# Designing a nanobody against a ParE-like toxin

The target was a ParE-like toxin domain-containing protein of a bacterial type II toxin-antitoxin system.

Target sequence: MPLAILTTPSFARIAKKLHAKEKKILDQAVRNVADDPTIGEEKKGDLSGVFVYKFKLNNQETLLAYSLNPDKRAPDEVVLLAVGPHENFYSQLKRSS

Starting nanobody, numbered sequentially along the chain: QVQLQESGGGLVQPGGSLRLSCAASGFTFSDFFMYWVRQAPEKGLEWVSTISFSGKKKYYKESVKGRFTVSRDNAKNTLYLQMNSLKPEDAAQYYCATDEFSLFEPPKYYRGQGTQVTVSS

Backbone model:
């Protein structure tokens, strides 16, 4: 079965502020992750269990952070954690996790 | 204009094989999960199989595992279902389908008109 998609409140707040064209691009990035969650890079250390997928939004590299429940080997759910440009992305992600 | 058109159905004996095709147009086929669903008379729709948009992940209803194989050719915008070792309980109208996930809007669901598979001795 395709993976369930869940969001955190912080992710939802950021996503809601996007323009219509940006929302469509984000929707496609989320569909790509749901189709194959291994396309994101698994992070280590303080962000263990977090994956980051890179995509283009308005010609700018944009990061999509997510986690997999119950685990990466047999996930049922993708939890969307954060989306944004590279600058301060990991600092913000660590603070909100 | 999303269009999905199934073909390849027919009459076979138990144990026989059929290969269904689904021609897609009006959308970027390679961006979408594709499903096969089926409906026997006076029954609801039953999920049969799903394939990821790259074709790397394939999912099957337990009762068809090992007998059915889903595949896709993204260059030809075509979805396939190879059905082997057909049983009377596989007789149904078969539909290819997709939906368009969105974080912001309800998903859009698309389904073709179907192709009939009949299994009888």
């Amino acid at each position: 079965m395709p993976l369930a998609i869940l969001t955190t409140p912080s992710f939802a707040r950021i996503a809601k502020k996007l323009h219509a064209k940006e929302k469509k691009i984000l929707d496609q990035a989320v569909r790509n992750v749901a189709d194959d969650p291994t396309i994101g890079e698994e992070k280590k250390g303080d962000l263990s269990g977090v994956f980051v997928y890179k995509f283009k939004l308005n010609n700018q590299e944009t990061l999509l952070a997510y986690s997999l429940n119950p685990d990466k080997r047999a996930p049922d759910e993708v939890v969307l954690l954060a989306v944004g440009p590279h600058e301060n992305f990991y600092s913000q992600l660590k603070r909100s996790s | 204009q999303v269009q999905l058109q199934e073909s390849g159905g027919g009459l076979v004996q138990p144990g026989g094989s059929l290969r269904l095709s689904c021609a897609a147009s009006g959308f970027t086929f390679s961006d979408f999960f594709m499903y096969w669903v089926r409906q026997a008379p006076e029954k609801g729709l039953e999920w049969v199989s799903t394939i990821s948009f790259s074709g790397k992940k394939k999912y099957y209803k337990e009762s068809v595992k090992g007998r059915f194989t889903v595949s896709r050719d993204n260059a030809k915008n075509t979805l396939y279902l190879q059905m082997n070792s057909l049983k009377p309980e596989d007789a149904a109208q078969y539909y290819c389908a997709t939906d368009e996930f969105s974080l912001f809007e309800p998903p859009k669901y698309y389904r073709g008109q179907g192709t009939q598979v009949t299994v009888s001795s």

All structures and binding effects described here, however reasonable, are computed predictions rather than measurements.

Step 1. Swapping Thr50Asp and Leu103Ile into the starting nanobody gave a poorer predicted binder. Thr50, in CDR2, had only grazed target Pro2, whereas Leu103, in CDR3, had rested on a hydrophobic patch of target Phe11, Leu26 and Leu80. The variant could not be placed reliably, so its contacts offered no explanation.

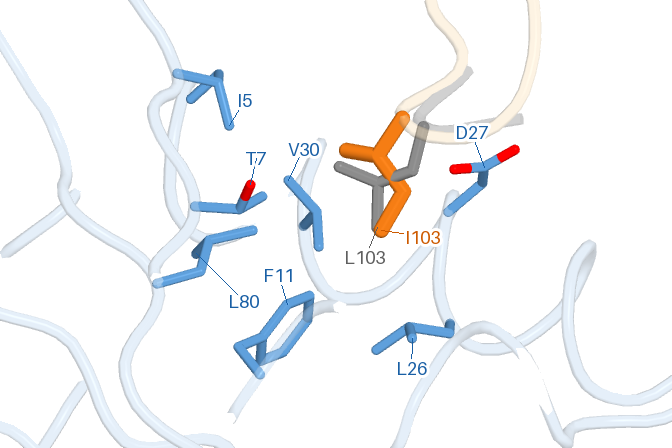
Leu103Ile is shown near target Phe11, Leu26 and Leu80, with the old side chain gray, the new one orange and target residues blue. Only one of the repeated predictions is pictured each time, with dashes for its possible hydrogen bonds; the text follows the consensus of the predictions, so the two can differ.

Step 2. Ser54His with Leu103His made a far poorer predicted binder than the start. Ser54, in CDR2, had lightly brushed target Asp35. No dependable pose emerged, but a polar histidine plausibly suited the greasy patch around Leu103 less well than leucine did.

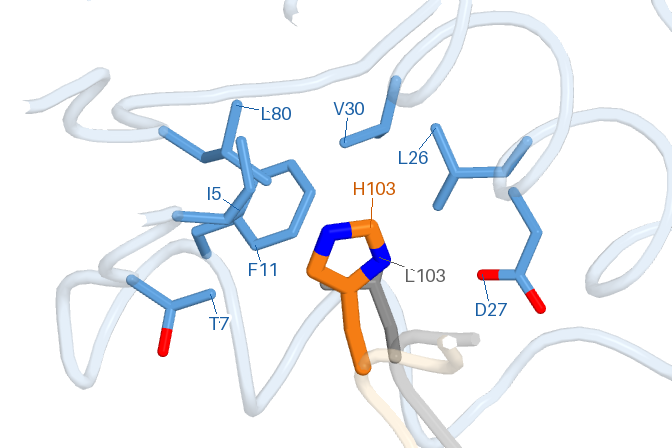
Leu103His is shown beside target Phe11, Leu26, Val30 and Leu80.

Step 3. With Asp31Tyr and Phe53Gln, the nanobody was a poorer predicted binder, and the start remained the running best. Asp31, in CDR1, had touched target Gln28, while Phe53, in CDR2, had covered target Arg31, Asn32 and Asp35. The new placement was too uncertain to interpret.

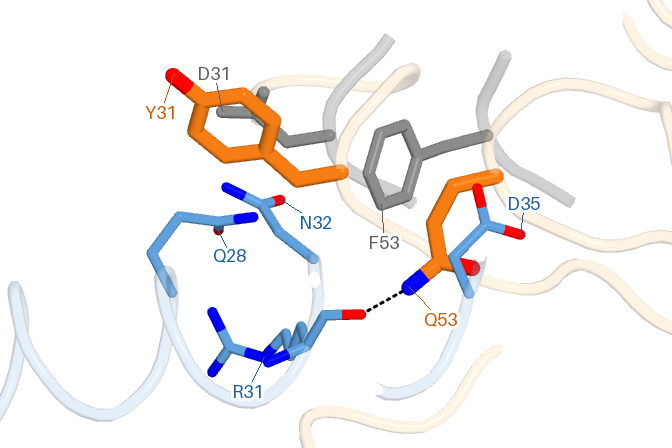
Phe53Gln and Asp31Tyr appear with target Gln28, Arg31, Asn32 and Asp35.

Step 4. The CDR2 swaps Phe53Leu and Lys57Arg produced a far better predicted binder, which became the running best. Leu53 gave up target Asn32 but still met Arg31 and Asp35. Lys57 had only skimmed target Asp35 and Asp36, whereas Arg57 lay against Leu3 and Pro37. CDR1 also gained contacts with target Arg31 and Ala34. A smaller leucine and a longer-reaching arginine may have let both loops settle closer, though neither swap was tested alone.

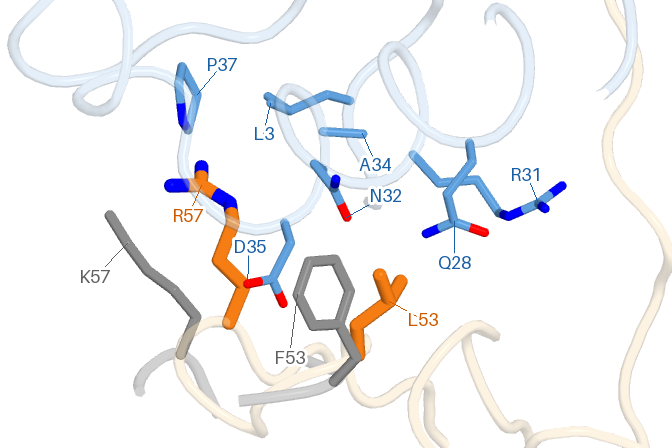
Phe53Leu and Lys57Arg appear with target Leu3, Arg31, Asp35 and Pro37.

Step 5. Lys56Ser and Arg57Ser, both in CDR2, yielded a far poorer predicted binder than the new running best. Lys56 had formed a salt bridge with target Asp36, and Arg57 had reached target Leu3 and Pro37. Neither serine kept a lasting contact, probably because it was too short. Binder Phe33, Thr50 and Ser52 lost packing as well.

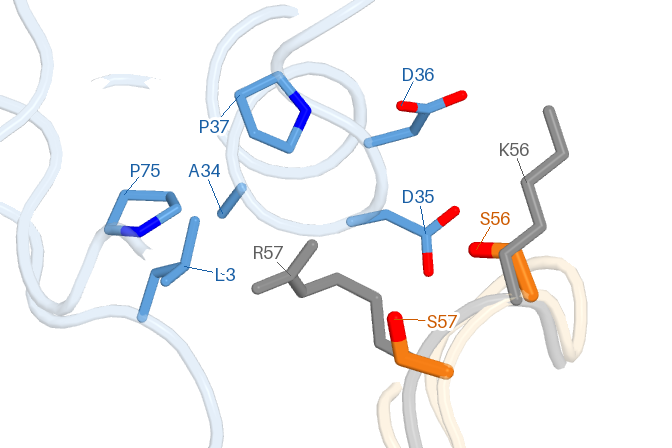
Arg57Ser and Lys56Ser are drawn near target Leu3, Asp36 and Pro37.

Step 6. Combining Phe33Tyr with Phe101Ile gave a much poorer predicted binder. In CDR1, Tyr33 traded packing against target Ala34 for a hydrogen bond to its backbone and a contact with Pro2. In CDR3, Ile101 held target Arg31 but lost Ile5 and Val30, suggesting that it lacked the ring's reach. A new salt bridge from binder Glu100 to target Arg31 did not compensate.

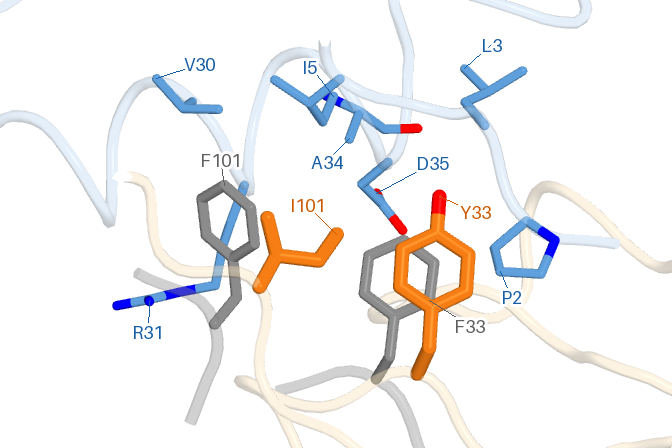
Phe101Ile and Phe33Tyr are shown with target Pro2, Ile5, Val30, Arg31 and Ala34.

Step 7. The design carrying Asp31Ser and Leu103Trp was a far poorer predicted binder. Binder Asp31 had contacted target Gln28 and Arg31, and Leu103 had occupied the hydrophobic patch. Tryptophan may have been too bulky there, but without a trustworthy pose this remained a guess.

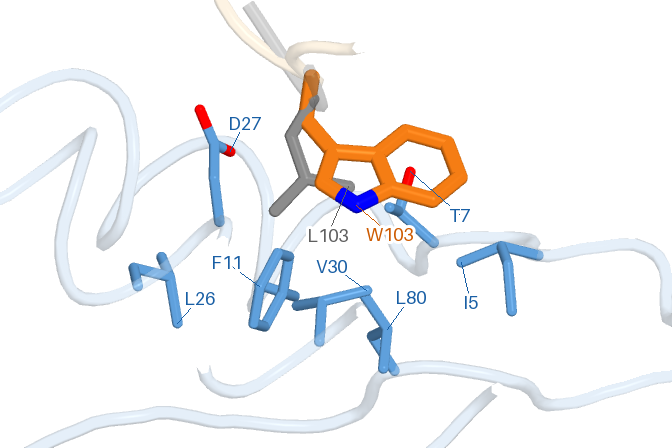
Leu103Trp is drawn among target Ile5, Phe11, Leu26 and Leu80.

Step 8. Ser102Gly and Leu103Gly, adjacent in CDR3, also made a far poorer predicted binder. Gly102 used its backbone to hydrogen-bond to target Asp27, the serine's former partner. Gly103 made a backbone hydrogen bond to target Lys23 but left Phe11, Leu26 and Leu80, and CDR2 lost some packing. Missing hydrophobic bulk and a floppier loop probably both contributed.

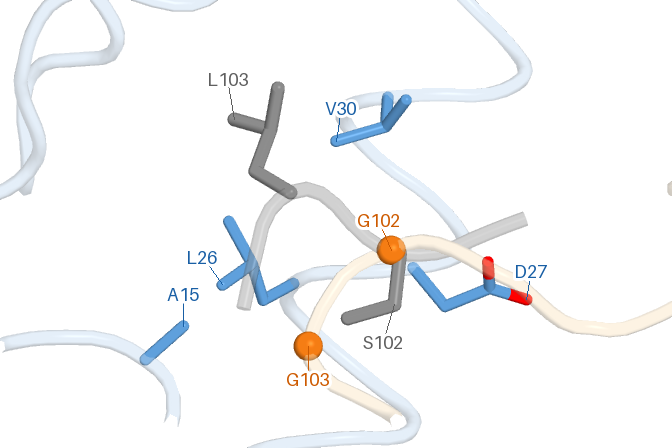
Leu103Gly and Ser102Gly appear near target Leu26, Asp27 and Val30, with the old binder overlaid on the new pose.

Step 9. Phe32Trp plus Ser54Lys resulted in a poorer predicted binder. In CDR1, Phe32 had leaned on target Arg31, while Trp32 found no stable partner. Lys54 kept the backbone hydrogen bond to target Asp35 but lost the one made by serine's hydroxyl. Despite the opposite charges, no salt bridge appeared, so a short hydroxyl side chain may have fitted this aspartate better.

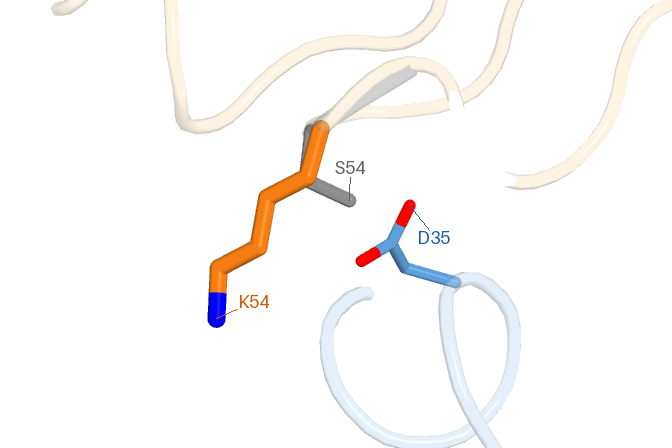
Ser54Lys is shown beside target Asp35.

Step 10. Introducing Ser102Pro and Leu103Ile left a much poorer predicted binder. Proline, which cannot donate a hydrogen bond, scarcely met target Asp27. Ile103 kept target Phe11 and Leu26, but exchanged Leu80 for Val30 and lost its backbone bond to Asp27. Binder Phe101 also lost its backbone bond to target Arg31, suggesting that the loop's shape had been disturbed.

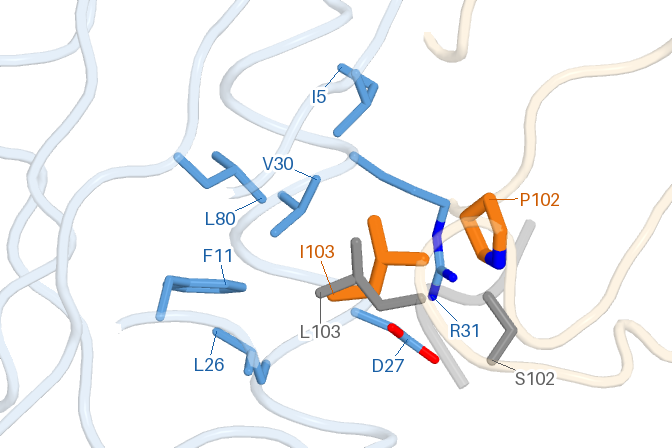
Leu103Ile and Ser102Pro appear with target Phe11, Leu26, Asp27, Val30 and Leu80.

Step 11. Gly55Tyr together with Phe101Leu gave a far poorer predicted binder. Gly55, in CDR2, had been marginally in touch with target Asp35, and tyrosine added no persistent contact. Leu101, like isoleucine earlier, retained target Arg31 but missed Ile5 and Val30. Being hydrophobic was apparently not enough at this position.

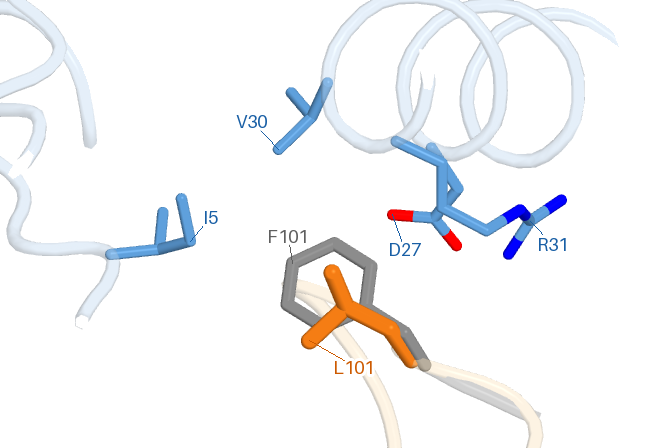
Phe101Leu is drawn with target Ile5, Asp27, Val30 and Arg31.

Step 12. After Asp31Ser and Phe104His, the nanobody was a far poorer predicted binder. Ser31 preserved the backbone bond to target Arg31 but lost Gln28. In CDR3, His104 kept target Ala15 and Lys23 while releasing Leu26 and Asp27, and binder Ser102 lost its hydrogen bond to that aspartate. The smaller, more polar ring may have supported the loop less well.

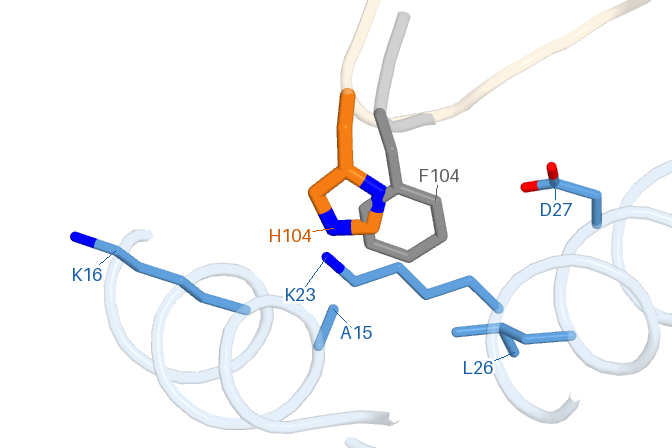
Phe104His is shown near target Ala15, Lys23, Leu26 and Asp27.

Step 13. Pairing Leu53Asn with Phe101Ile produced a much poorer predicted binder. Both positions kept their backbone hydrogen bonds, yet neither packed against target Arg31 any longer, and Ile101 again missed target Ile5 and Val30. Arginine has a hydrocarbon stalk beneath its charged tip, which leucine and phenylalanine had probably covered more effectively.

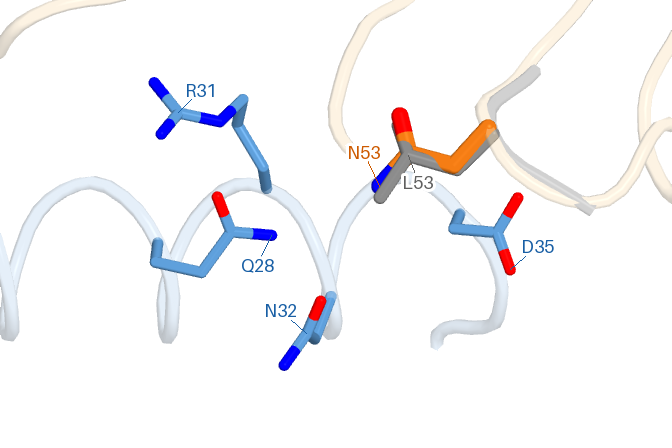
Leu53Asn appears beside target Arg31, Asn32 and Asp35.

Step 14. Phe33Leu and Tyr59Val led to a far poorer predicted binder, so the step 4 design remained the running best. Phe33 had sat against target Ala34, and Tyr59, in CDR2, against target Met1 and Pro2. Smaller aliphatic side chains might not have spanned those gaps, but the modelled complex was too uncertain to tell.

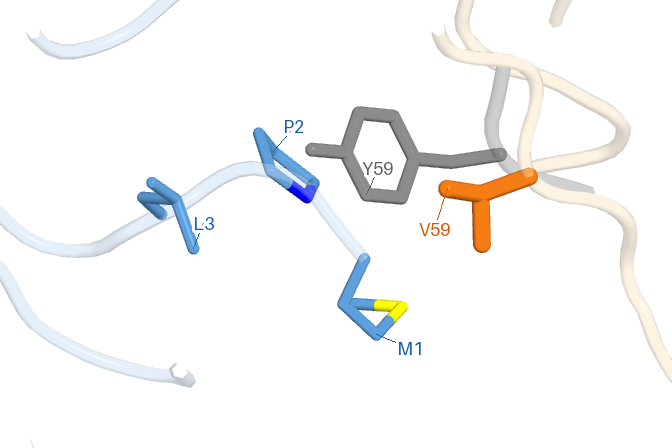
Tyr59Val is drawn with target Met1, Pro2 and Leu3.

Step 15. Phe32His with Ser54Thr made a better predicted binder, and both swaps passed into the running best. His32 lacked phenylalanine's steady contact with target Arg31. Thr54 retained serine's backbone and side-chain hydrogen bonds to target Asp35 and added packing against it. Threonine's extra methyl group was a plausible source of the gain, although the histidine could also have contributed.

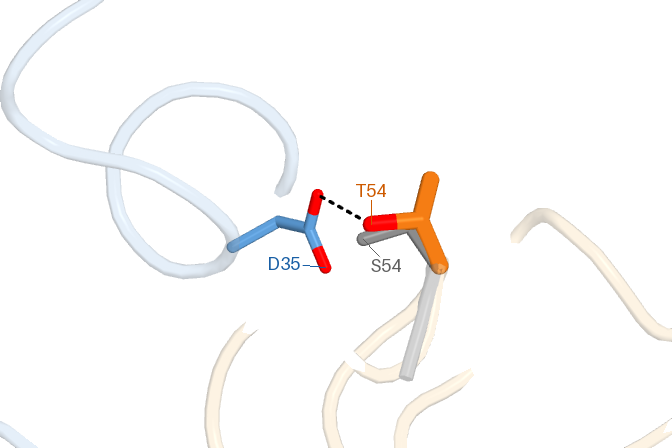
Ser54Thr is shown next to target Asp35.

Step 16. Thr54Ser and Arg57Lys, which restored the starting residues there, gave a far poorer predicted binder than the step 15 design. Ser54 no longer hydrogen-bonded to target Asp35. Arg57 had pressed against target Leu3 and Asp35, whereas Lys57 merely brushed Asp35 and Pro37. Since serine had made those bonds alongside Arg57 earlier, arginine may have helped seat CDR2 in a way that positive charge alone could not.

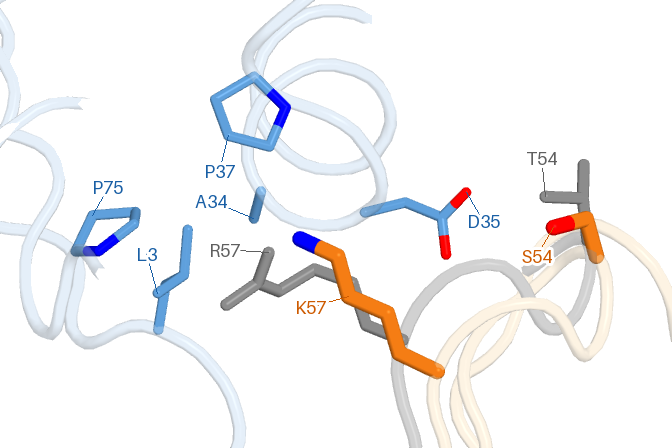
Arg57Lys and Thr54Ser appear with target Leu3, Asp35 and Pro37.

Step 17. With Phe33Gly and Thr54Tyr, the result was a much poorer predicted binder. Gly33 had no side chain to offer target Ala34, and Tyr54 lost the hydrogen bonds to target Asp35, perhaps through its bulk. Binder Asp31, Ser52 and Leu53 also lost contacts, consistent with both loops loosening.

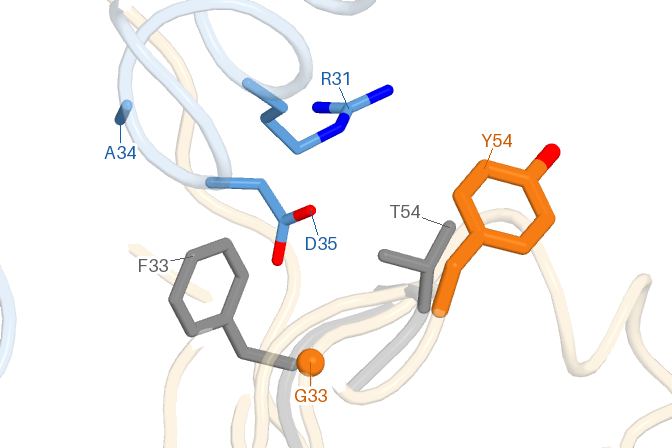
Thr54Tyr and Phe33Gly are drawn with target Arg31, Ala34 and Asp35.

The overall best design came from step 15. It carried Phe32His, Phe53Leu, Ser54Thr and Lys57Arg and was a far better predicted binder than the start, with an interface modelled at moderate confidence.

Final sequence: QVQLQESGGGLVQPGGSLRLSCAASGFTFSDHFMYWVRQAPEKGLEWVSTISLTGKRKYYKESVKGRFTVSRDNAKNTLYLQMNSLKPEDAAQYYCATDEFSLFEPPKYYRGQGTQVTVSS

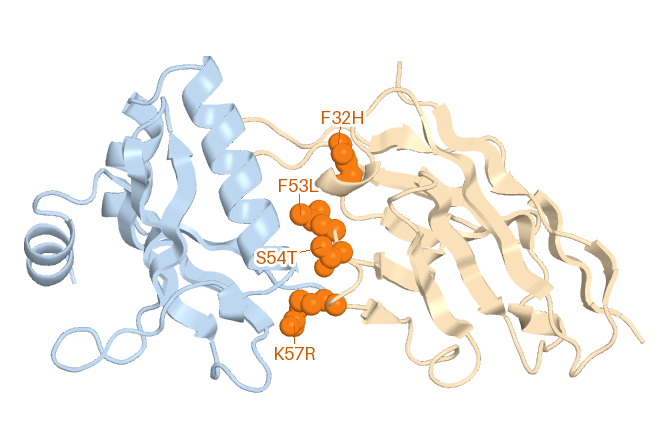
The whole final complex shows the target in pale blue, the binder in pale orange and the side chains changed from the start as orange spheres.

Because swaps came in pairs, the preferences of single positions are inferences. In CDR3, the predictions favored Phe101 against target Ile5, Val30 and Arg31, Leu103 against target Phe11, Leu26 and Leu80, and Phe104 against target Ala15, Lys23 and Leu26. Among these hydrophobic residues, Ser102 supplied a hydrogen bond to target Asp27.

In CDR2, they favored leucine at 53 against target Arg31, a small hydroxyl side chain at 54, preferably threonine, for target Asp35, lysine at 56 for target Asp36, and arginine at 57 reaching target Leu3. The aromatic rings of binder Phe33 and Tyr59 covered target Ala34 and the target's N-terminus. The predictions disfavored replacing the rings at 33, 59, 101 or 104, altering Leu103, putting glycine or proline at 102, shortening the basic residues at 56 and 57, and adding a large side chain at 54.